Side-chain replacements in a minibinder against a YEATS family protein

The target was a YEATS family protein from Tenacibaculum.

Target sequence: MNSRVKTYDIKVRDSIFSPNKKGVNKELIAHYKKNTSRSSKTLYKVYLFIEGKDLPFIKKVKYTLHKTFRNPVKTIERKSDNTNCSLVIWTWGLFNIKVELEDINGEIIHMNHYLNYGSEVKTKGVNWISTT

Starting binder sequence: QSLADLFEFEEAVKDYSPESRAHLRRLAREALRRIRESGGDPDVEEEAMDDFFLALLKYAQENNLDITKFFGLQ

Predicted structure:
Amino acid sequence: MNSRVKTYDIKVRDSIFSPNKKGVNKELIAHYKKNTSRSSKTLYKVYLFIEGKDLPFIKKVKYTLHKTFRNPVKTIERKSDNTNCSLVIWTWGLFNIKVELEDINGEIIHMNHYLNYGSEVKTKGVNWISTT
Amino acid sequence: QSLADLFEFEEAVKDYSPESRAHLRRLAREALRRIRESGGDPDVEEEAMDDFFLALLKYAQENNLDITKFFGLQ
Repeated sequence: MNSRVKTYDIKVRDSIFSPNKKGVNKELIAHYKKNTSRSSKTLYKVYLFIEGKDLPFIKKVKYTLHKTFRNPVKTIERKSDNTNCSLVIWTWGLFNIKVELEDINGEIIHMNHYLNYGSEVKTKGVNWISTT
Repeated sequence: QSLADLFEFEEAVKDYSPESRAHLRRLAREALRRIRESGGDPDVEEEAMDDFFLALLKYAQENNLDITKFFGLQ
């Protein structure tokens, strides 16, 4: 039963800009101050998604976020209106995301992705919003 | 994805005061209404969810409600 070892052309990415939006594509931010906190937090709308030539072979993606999220396990099915399994999160931090890709044959591919707010697109502002 | 996020909302707010839960439910119902009236237009759905989240943050700020469970990294 050994399915062939195949390296899918699939990457996990994240960005503060939508991967699916045409035209004007701007980040969305918010400010929130917890009563017990000395300072406000800057929250970014972050898109977490997959991309690559082998997207058609992916059935769904399970993203496991930081343990402090109430429901950190998010499963996104690949659909015609969400072909890159995009997930929106609002956060101010940087953390590792465990990713499990399920292909159309039910095989699971494990990956890790460290959140970077689309560093290849807009890197200069990201480090100032880290919660560490 | 956004409809699943709204259904998870009820668990997130179950420990808030009745007044806060009622208000937040009204915000969620408005977002759901917009999505349904659009016929599930993905752009309208995303905008409705953005507006819902921002309204939630505003309410939480004005009423000293702790909503950090919605976005982690407490």

All structures and effects on binding described here were computed predictions, not measurements.

The first variant, L57K, replaced a leucine in the binder's third helix that rested against target Tyr32 and Leu43. Predicted affinity fell sharply, and the starting design remained the current lead. No reliable binding pose emerged, probably because a charged lysine suits this hydrophobic patch poorly.

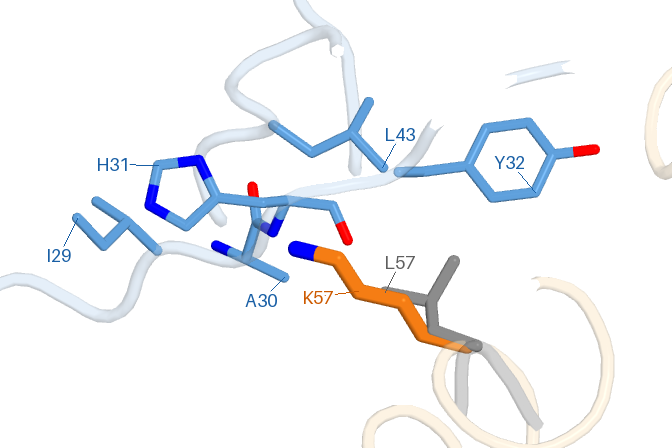
L57K overlaid on the earlier pose near target Tyr32 and Leu43, with the old side chain gray, the new one orange and target residues blue. Only one of the repeated predictions is pictured each time, with dashes for its possible hydrogen bonds; the text follows the consensus of the predictions, so the two can differ.

G72L added a side chain to a glycine in the binder's C-terminal loop, which grazed target Thr68, Phe69 and Trp92. The calculation strongly disfavored it and could not place the binder with confidence. The loop may need glycine's small size or backbone freedom here.

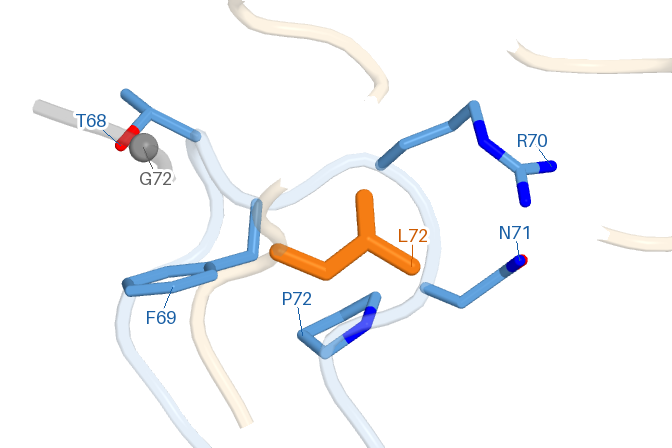
G72L overlaid on the earlier pose near target Thr68, Phe69 and Arg70.

E8W replaced a first-helix glutamate that had a backbone hydrogen bond with target Arg70. This was a far poorer predicted binder, with no dependable pose. A backbone contact does not explain the loss, although the bulky indole may have been hard to accommodate.

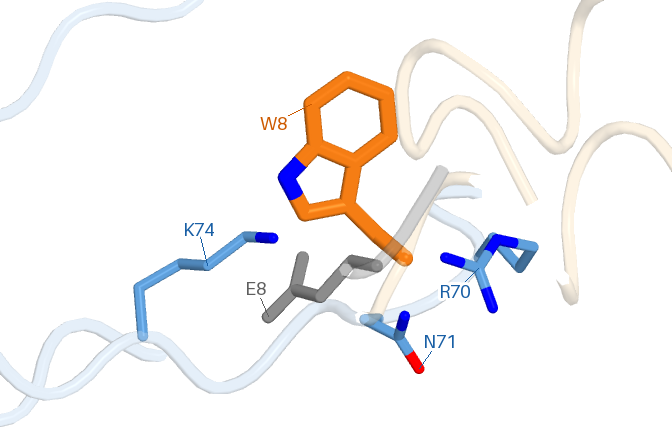
E8W overlaid on the earlier pose near target Arg70, Asn71 and Lys74.

F9A shortened a first-helix phenylalanine that had no consistent contact with the target. Predicted affinity increased, and the variant became the current lead. Ala9 made no steady contact either, and binder Leu54 lost its contact with target Leu28, so the interface offered no clear reason for the gain.

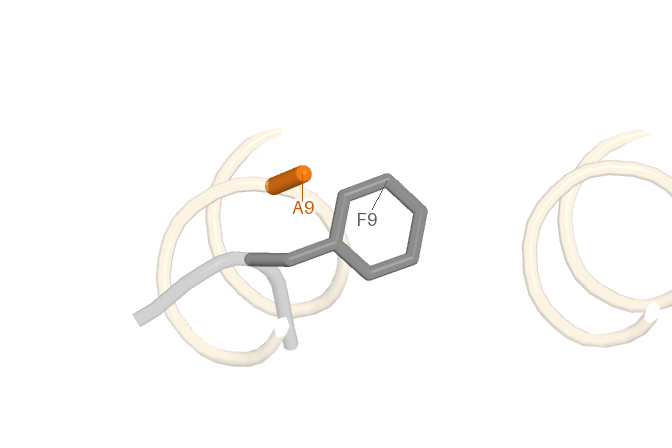
F9A, with no target residue near enough to be drawn.

A60L/Q74N changed two lightly engaged binder residues: Ala60 in the third helix brushed target Tyr32, and the terminal Gln74 brushed target Thr68 and Trp92. The pair badly underperformed in silico and gave no trustworthy pose. Leucine may have crowded Tyr32, but the two effects could not be separated.

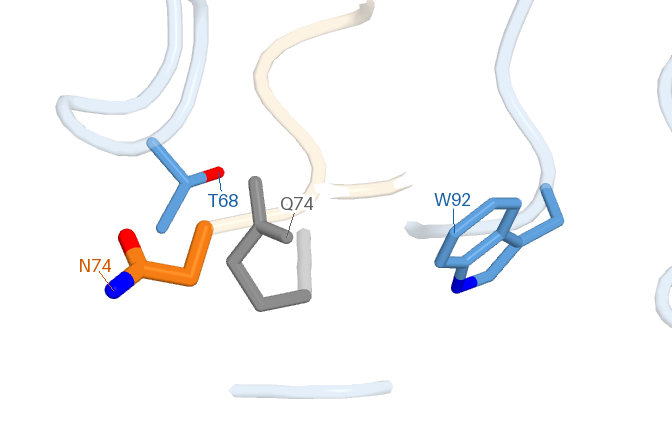
Q74N overlaid on the earlier pose near target Thr68 and Trp92.

L54V altered a third-helix leucine that, in the current lead, lay against target Trp90. Predicted affinity decreased. Val54 made no steady contact, and binder Leu57 and Thr68 both lost their packing against target Tyr32. The shorter valine probably could not reach far enough to support this part of the interface.

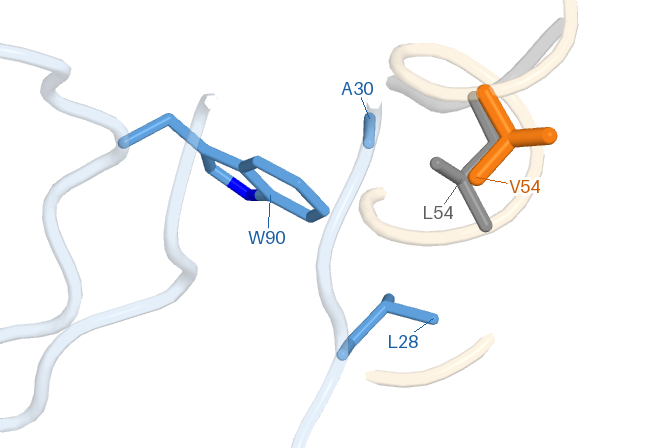
L54V near target Leu28, Ala30 and Trp90.

D50N neutralized a third-helix aspartate that touched target Leu28 and formed a salt bridge with target Lys45. The variant was strongly disfavored by the calculation. The binder adopted a different pose, with Asn50 against target Tyr32, Tyr44 and Trp128 and hydrogen-bonded to Tyr44. Because asparagine is nearly the same size as aspartate, the charge probably helped fix the original pose.

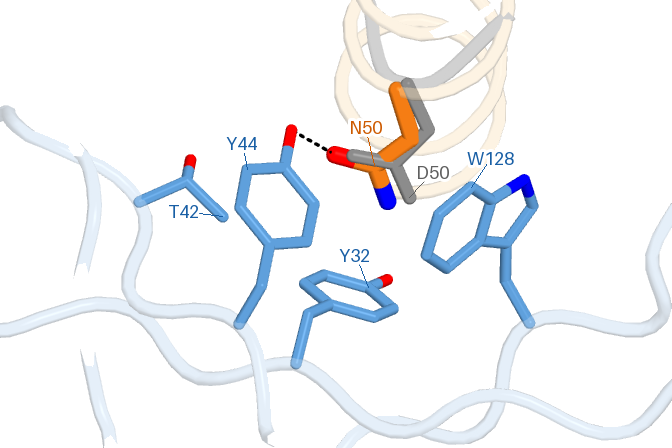
D50N near target Tyr32, Tyr44 and Trp128, with the old binder overlaid on the new pose.

E46Q removed the charge one helical turn away, where binder Glu46 formed salt bridges with target Lys21 and Lys45 and a hydrogen bond with Tyr47. Predicted affinity dropped steeply, and the pose became uncertain. Glutamine can still form hydrogen bonds, which suggests that pairing with the lysines was what mattered.

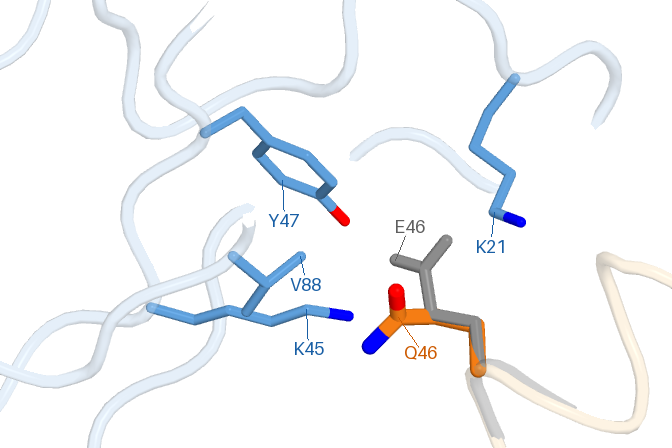
E46Q overlaid on the earlier pose near target Lys21, Lys45 and Tyr47.

Q61R/L73F combined replacements in the third helix and the terminal loop. Binder Gln61 had hydrogen-bonded to the backbone of target Lys33, while Leu73 nestled against target His66, Trp92, Gly93 and Phe95. The result was a much poorer predicted binder. Arg61 found no steady partner, and Phe73 kept the backbone hydrogen bonds to target Thr68 and Trp92 but no longer packed against Trp92. The rigid ring may have fitted poorly, although either replacement could have contributed.

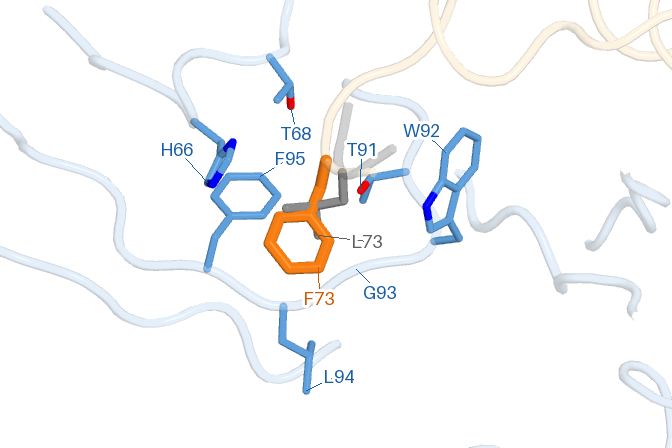
L73F near target His66, Trp92, Gly93 and Phe95.

T68Q/Q74I changed two loop residues. Binder Thr68 had leaned on target Tyr32, Lys34 and Trp92, whereas Gln74 only skimmed the surface. Predicted affinity was essentially unchanged, and the current lead was kept. Gln68 merely grazed target Thr68, binder Asn64 lost contact with target Asn35, and Ile74 settled against target Trp92. The gain and losses may have cancelled.

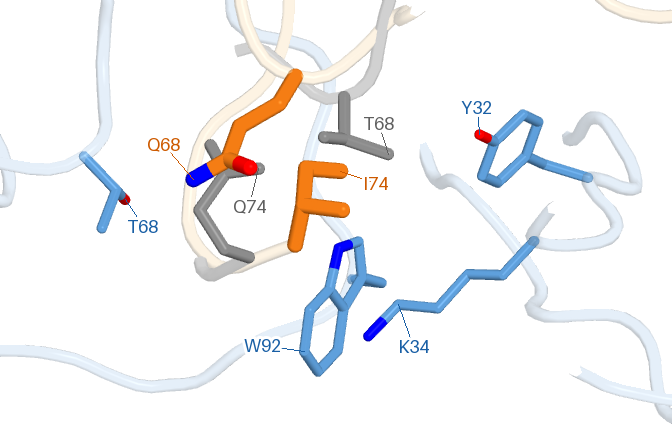
T68Q/Q74I near target Tyr32, Lys34, Thr68 and Trp92.

E46Y/A60G/L65F replaced the glutamate paired with target Lys21 and Lys45, the alanine beside target Tyr32, and a loop leucine with a backbone hydrogen bond to that tyrosine. It fell far short of the current lead in silico, with no credible pose. Losing the charge could account for this, as with E46Q, although glycine may also have loosened the helix.

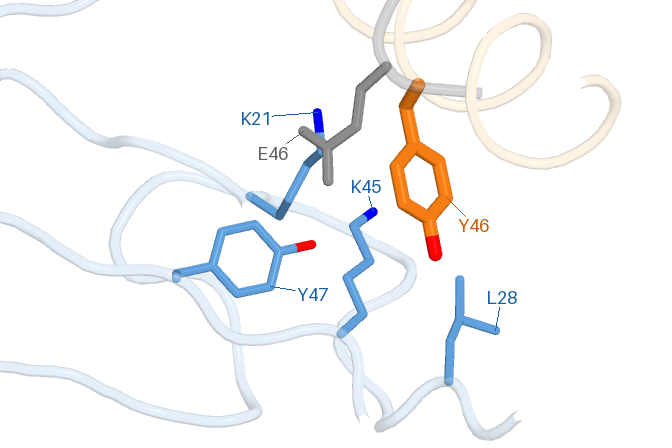
E46Y overlaid on the earlier pose near target Lys21, Lys45 and Tyr47.

E8D/D41S altered two acidic binder residues. Glu8 now hydrogen-bonded to target Asn71 and formed a salt bridge with target Lys74, while Asp41, in a loop, had no steady target contact. The calculation favored the pair, which became the current lead. Asp8 kept the bond to Asn71 and paired with target Arg70 instead, and binder Gln1 gained contact with target Leu87. A short acid may suit this polar loop, but its effect was not isolated from that of Ser41, which also lacked a target partner.

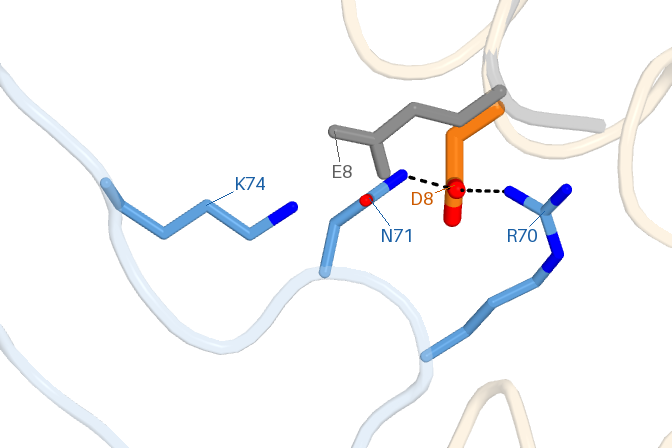
E8D near target Arg70, Asn71 and Lys74.

P42Y/F53Y/L73G changed two third-helix residues, Pro42 against target Asp81 and Phe53 against target Trp90, along with the loop leucine lying on target His66, Trp92, Gly93 and Phe95. The variant outperformed the current lead in silico and took its place. Tyr42 lay against target Asp81, Asn82 and Ser86, with a backbone hydrogen bond to Asp81 and a further hydrogen bond to Ser86. Tyr53 stayed on Trp90, and Gly73 retained only a backbone hydrogen bond to target Thr68. Among other shifts, binder Glu46 regained its salt bridge with target Lys21. The contacts of Tyr42 may have outweighed the lost leucine packing, but no replacement could be credited alone.

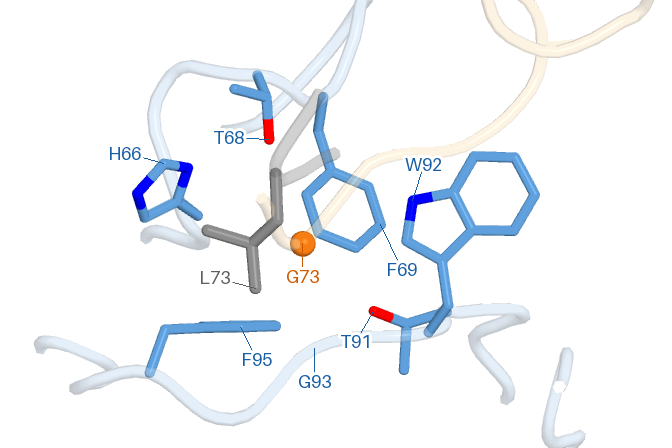
L73G near target His66, Thr68, Trp92 and Phe95.

L57R/K69E replaced binder Leu57, now against target Leu43 and Thr131, and reversed the charge of a loop lysine that grazed target Arg70. Predicted affinity decreased greatly, and the binder could not be placed reliably. As with L57K, a charge on the hydrophobic patch was a likely cause, though Glu69 may have contributed.

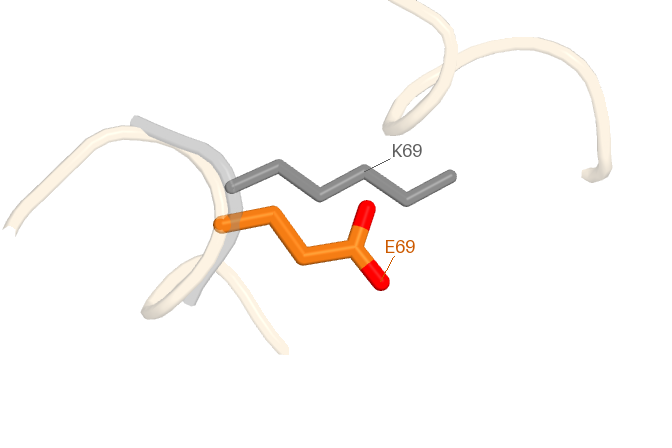
K69E overlaid on the earlier pose, with no target residue near enough to be drawn.

Q61R was then made alone, with binder Gln61 now resting on target Thr131 and Thr132. The calculation rated it about equal to the current lead, which was retained. Arg61 kept both contacts and added hydrogen bonds to those residues' backbones, perhaps too exposed to add much. This cast more suspicion on Phe73 in the earlier pair, although the background had since changed.

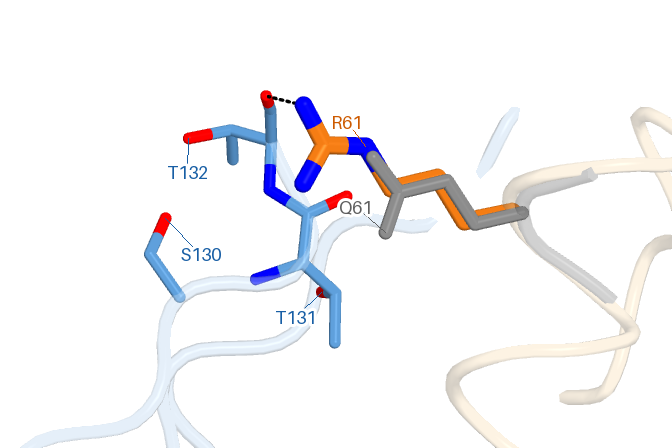
Q61R near target Ser130, Thr131 and Thr132.

Y53V removed the binder's aromatic ring lying on target Trp90. Predicted affinity held about level, and the replacement was not carried forward. Val53 still touched Trp90, while binder Leu54 lost that partner and Leu57 regained target Tyr32. A smaller hydrophobic side chain apparently sufficed here.

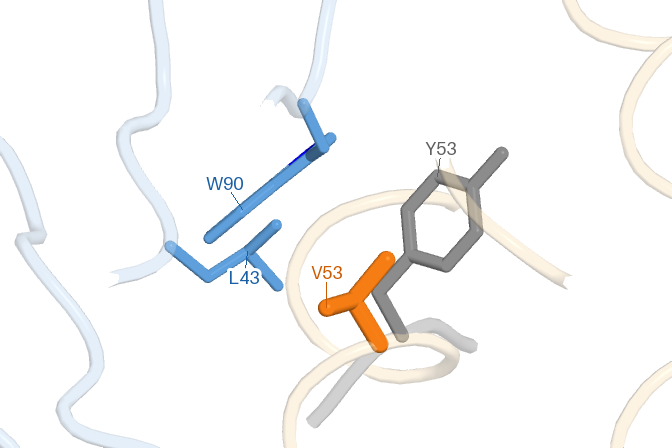
Y53V near target Leu43 and Trp90.

L57S put a small polar residue in place of the leucine against target Leu43 and Thr131. It was a far poorer predicted binder. Ser57 made no steady contact, the pose shifted, and binder Tyr42, Leu54 and Gln61 lost packing against target Asp81, Trp90 and Thr131, respectively. Since serine is uncharged, the common problem at position 57 was probably the loss of hydrophobic bulk.

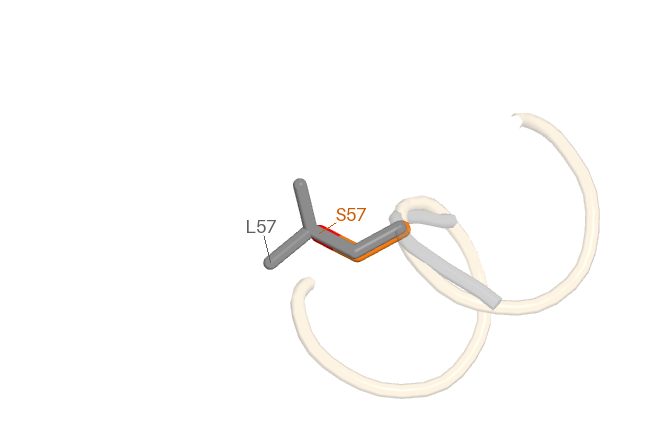
L57S with the old binder overlaid on the new pose and no target residue near enough to be drawn.

S2F/A4S altered the start of the first helix, where Ser2 had no steady target contact and Ala4 brushed target Asn71. The pair underperformed in silico. Ser4 hydrogen-bonded to Asn71, but Phe2 found no partner, and the distant binder Gln61 lost target Thr131 and Thr132. The local contacts did not explain the decline.

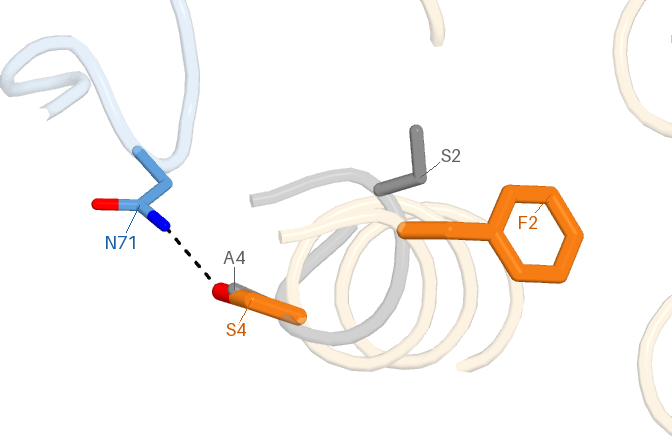
S2F/A4S near target Asn71.

The best design overall carried F9A/E8D/D41S/P42Y/F53Y/L73G. It was a far better predicted binder than the starting design, with a confidently modelled interface.

Final binder sequence: QSLADLFDAEEAVKDYSPESRAHLRRLAREALRRIRESGGSYDVEEEAMDDFYLALLKYAQENNLDITKFFGGQ

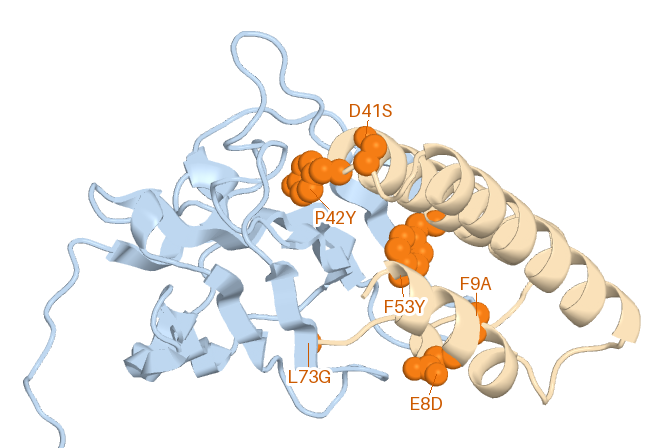
The final complex, with the target pale blue, the binder pale orange and side chains that differ from the start as orange spheres.

For this target, the predictions favor a helix that presents an acidic pair followed by a hydrophobic stretch. Binder Glu46 and Asp50 meet target Lys45, with Glu46 also reaching Lys21, and even their amide counterparts were strongly disfavored. Leucine is preferred at position 54, against target Trp90 and Ile129, and at 57, against target Leu43 and Thr131, whereas position 53 accepts either a ring or valine. Tyrosine at 42, aspartate at 8 and serine at 41 were favored only as parts of combinations, and alanine at 9 helped without a steady target contact.

In the modelled terminal loop, binder Asp66 pairs with target Lys34, Ile67 lies on target Tyr32, and Phe71 covers target Leu43, Trp90 and Trp92, although none of the three was varied. Binder Gly72 and Gly73 contribute backbone hydrogen bonds. The predictions argue against neutralizing the acidic pair, shortening Leu54, making position 57 polar or charged, and adding bulk at positions 8, 72 and possibly 73.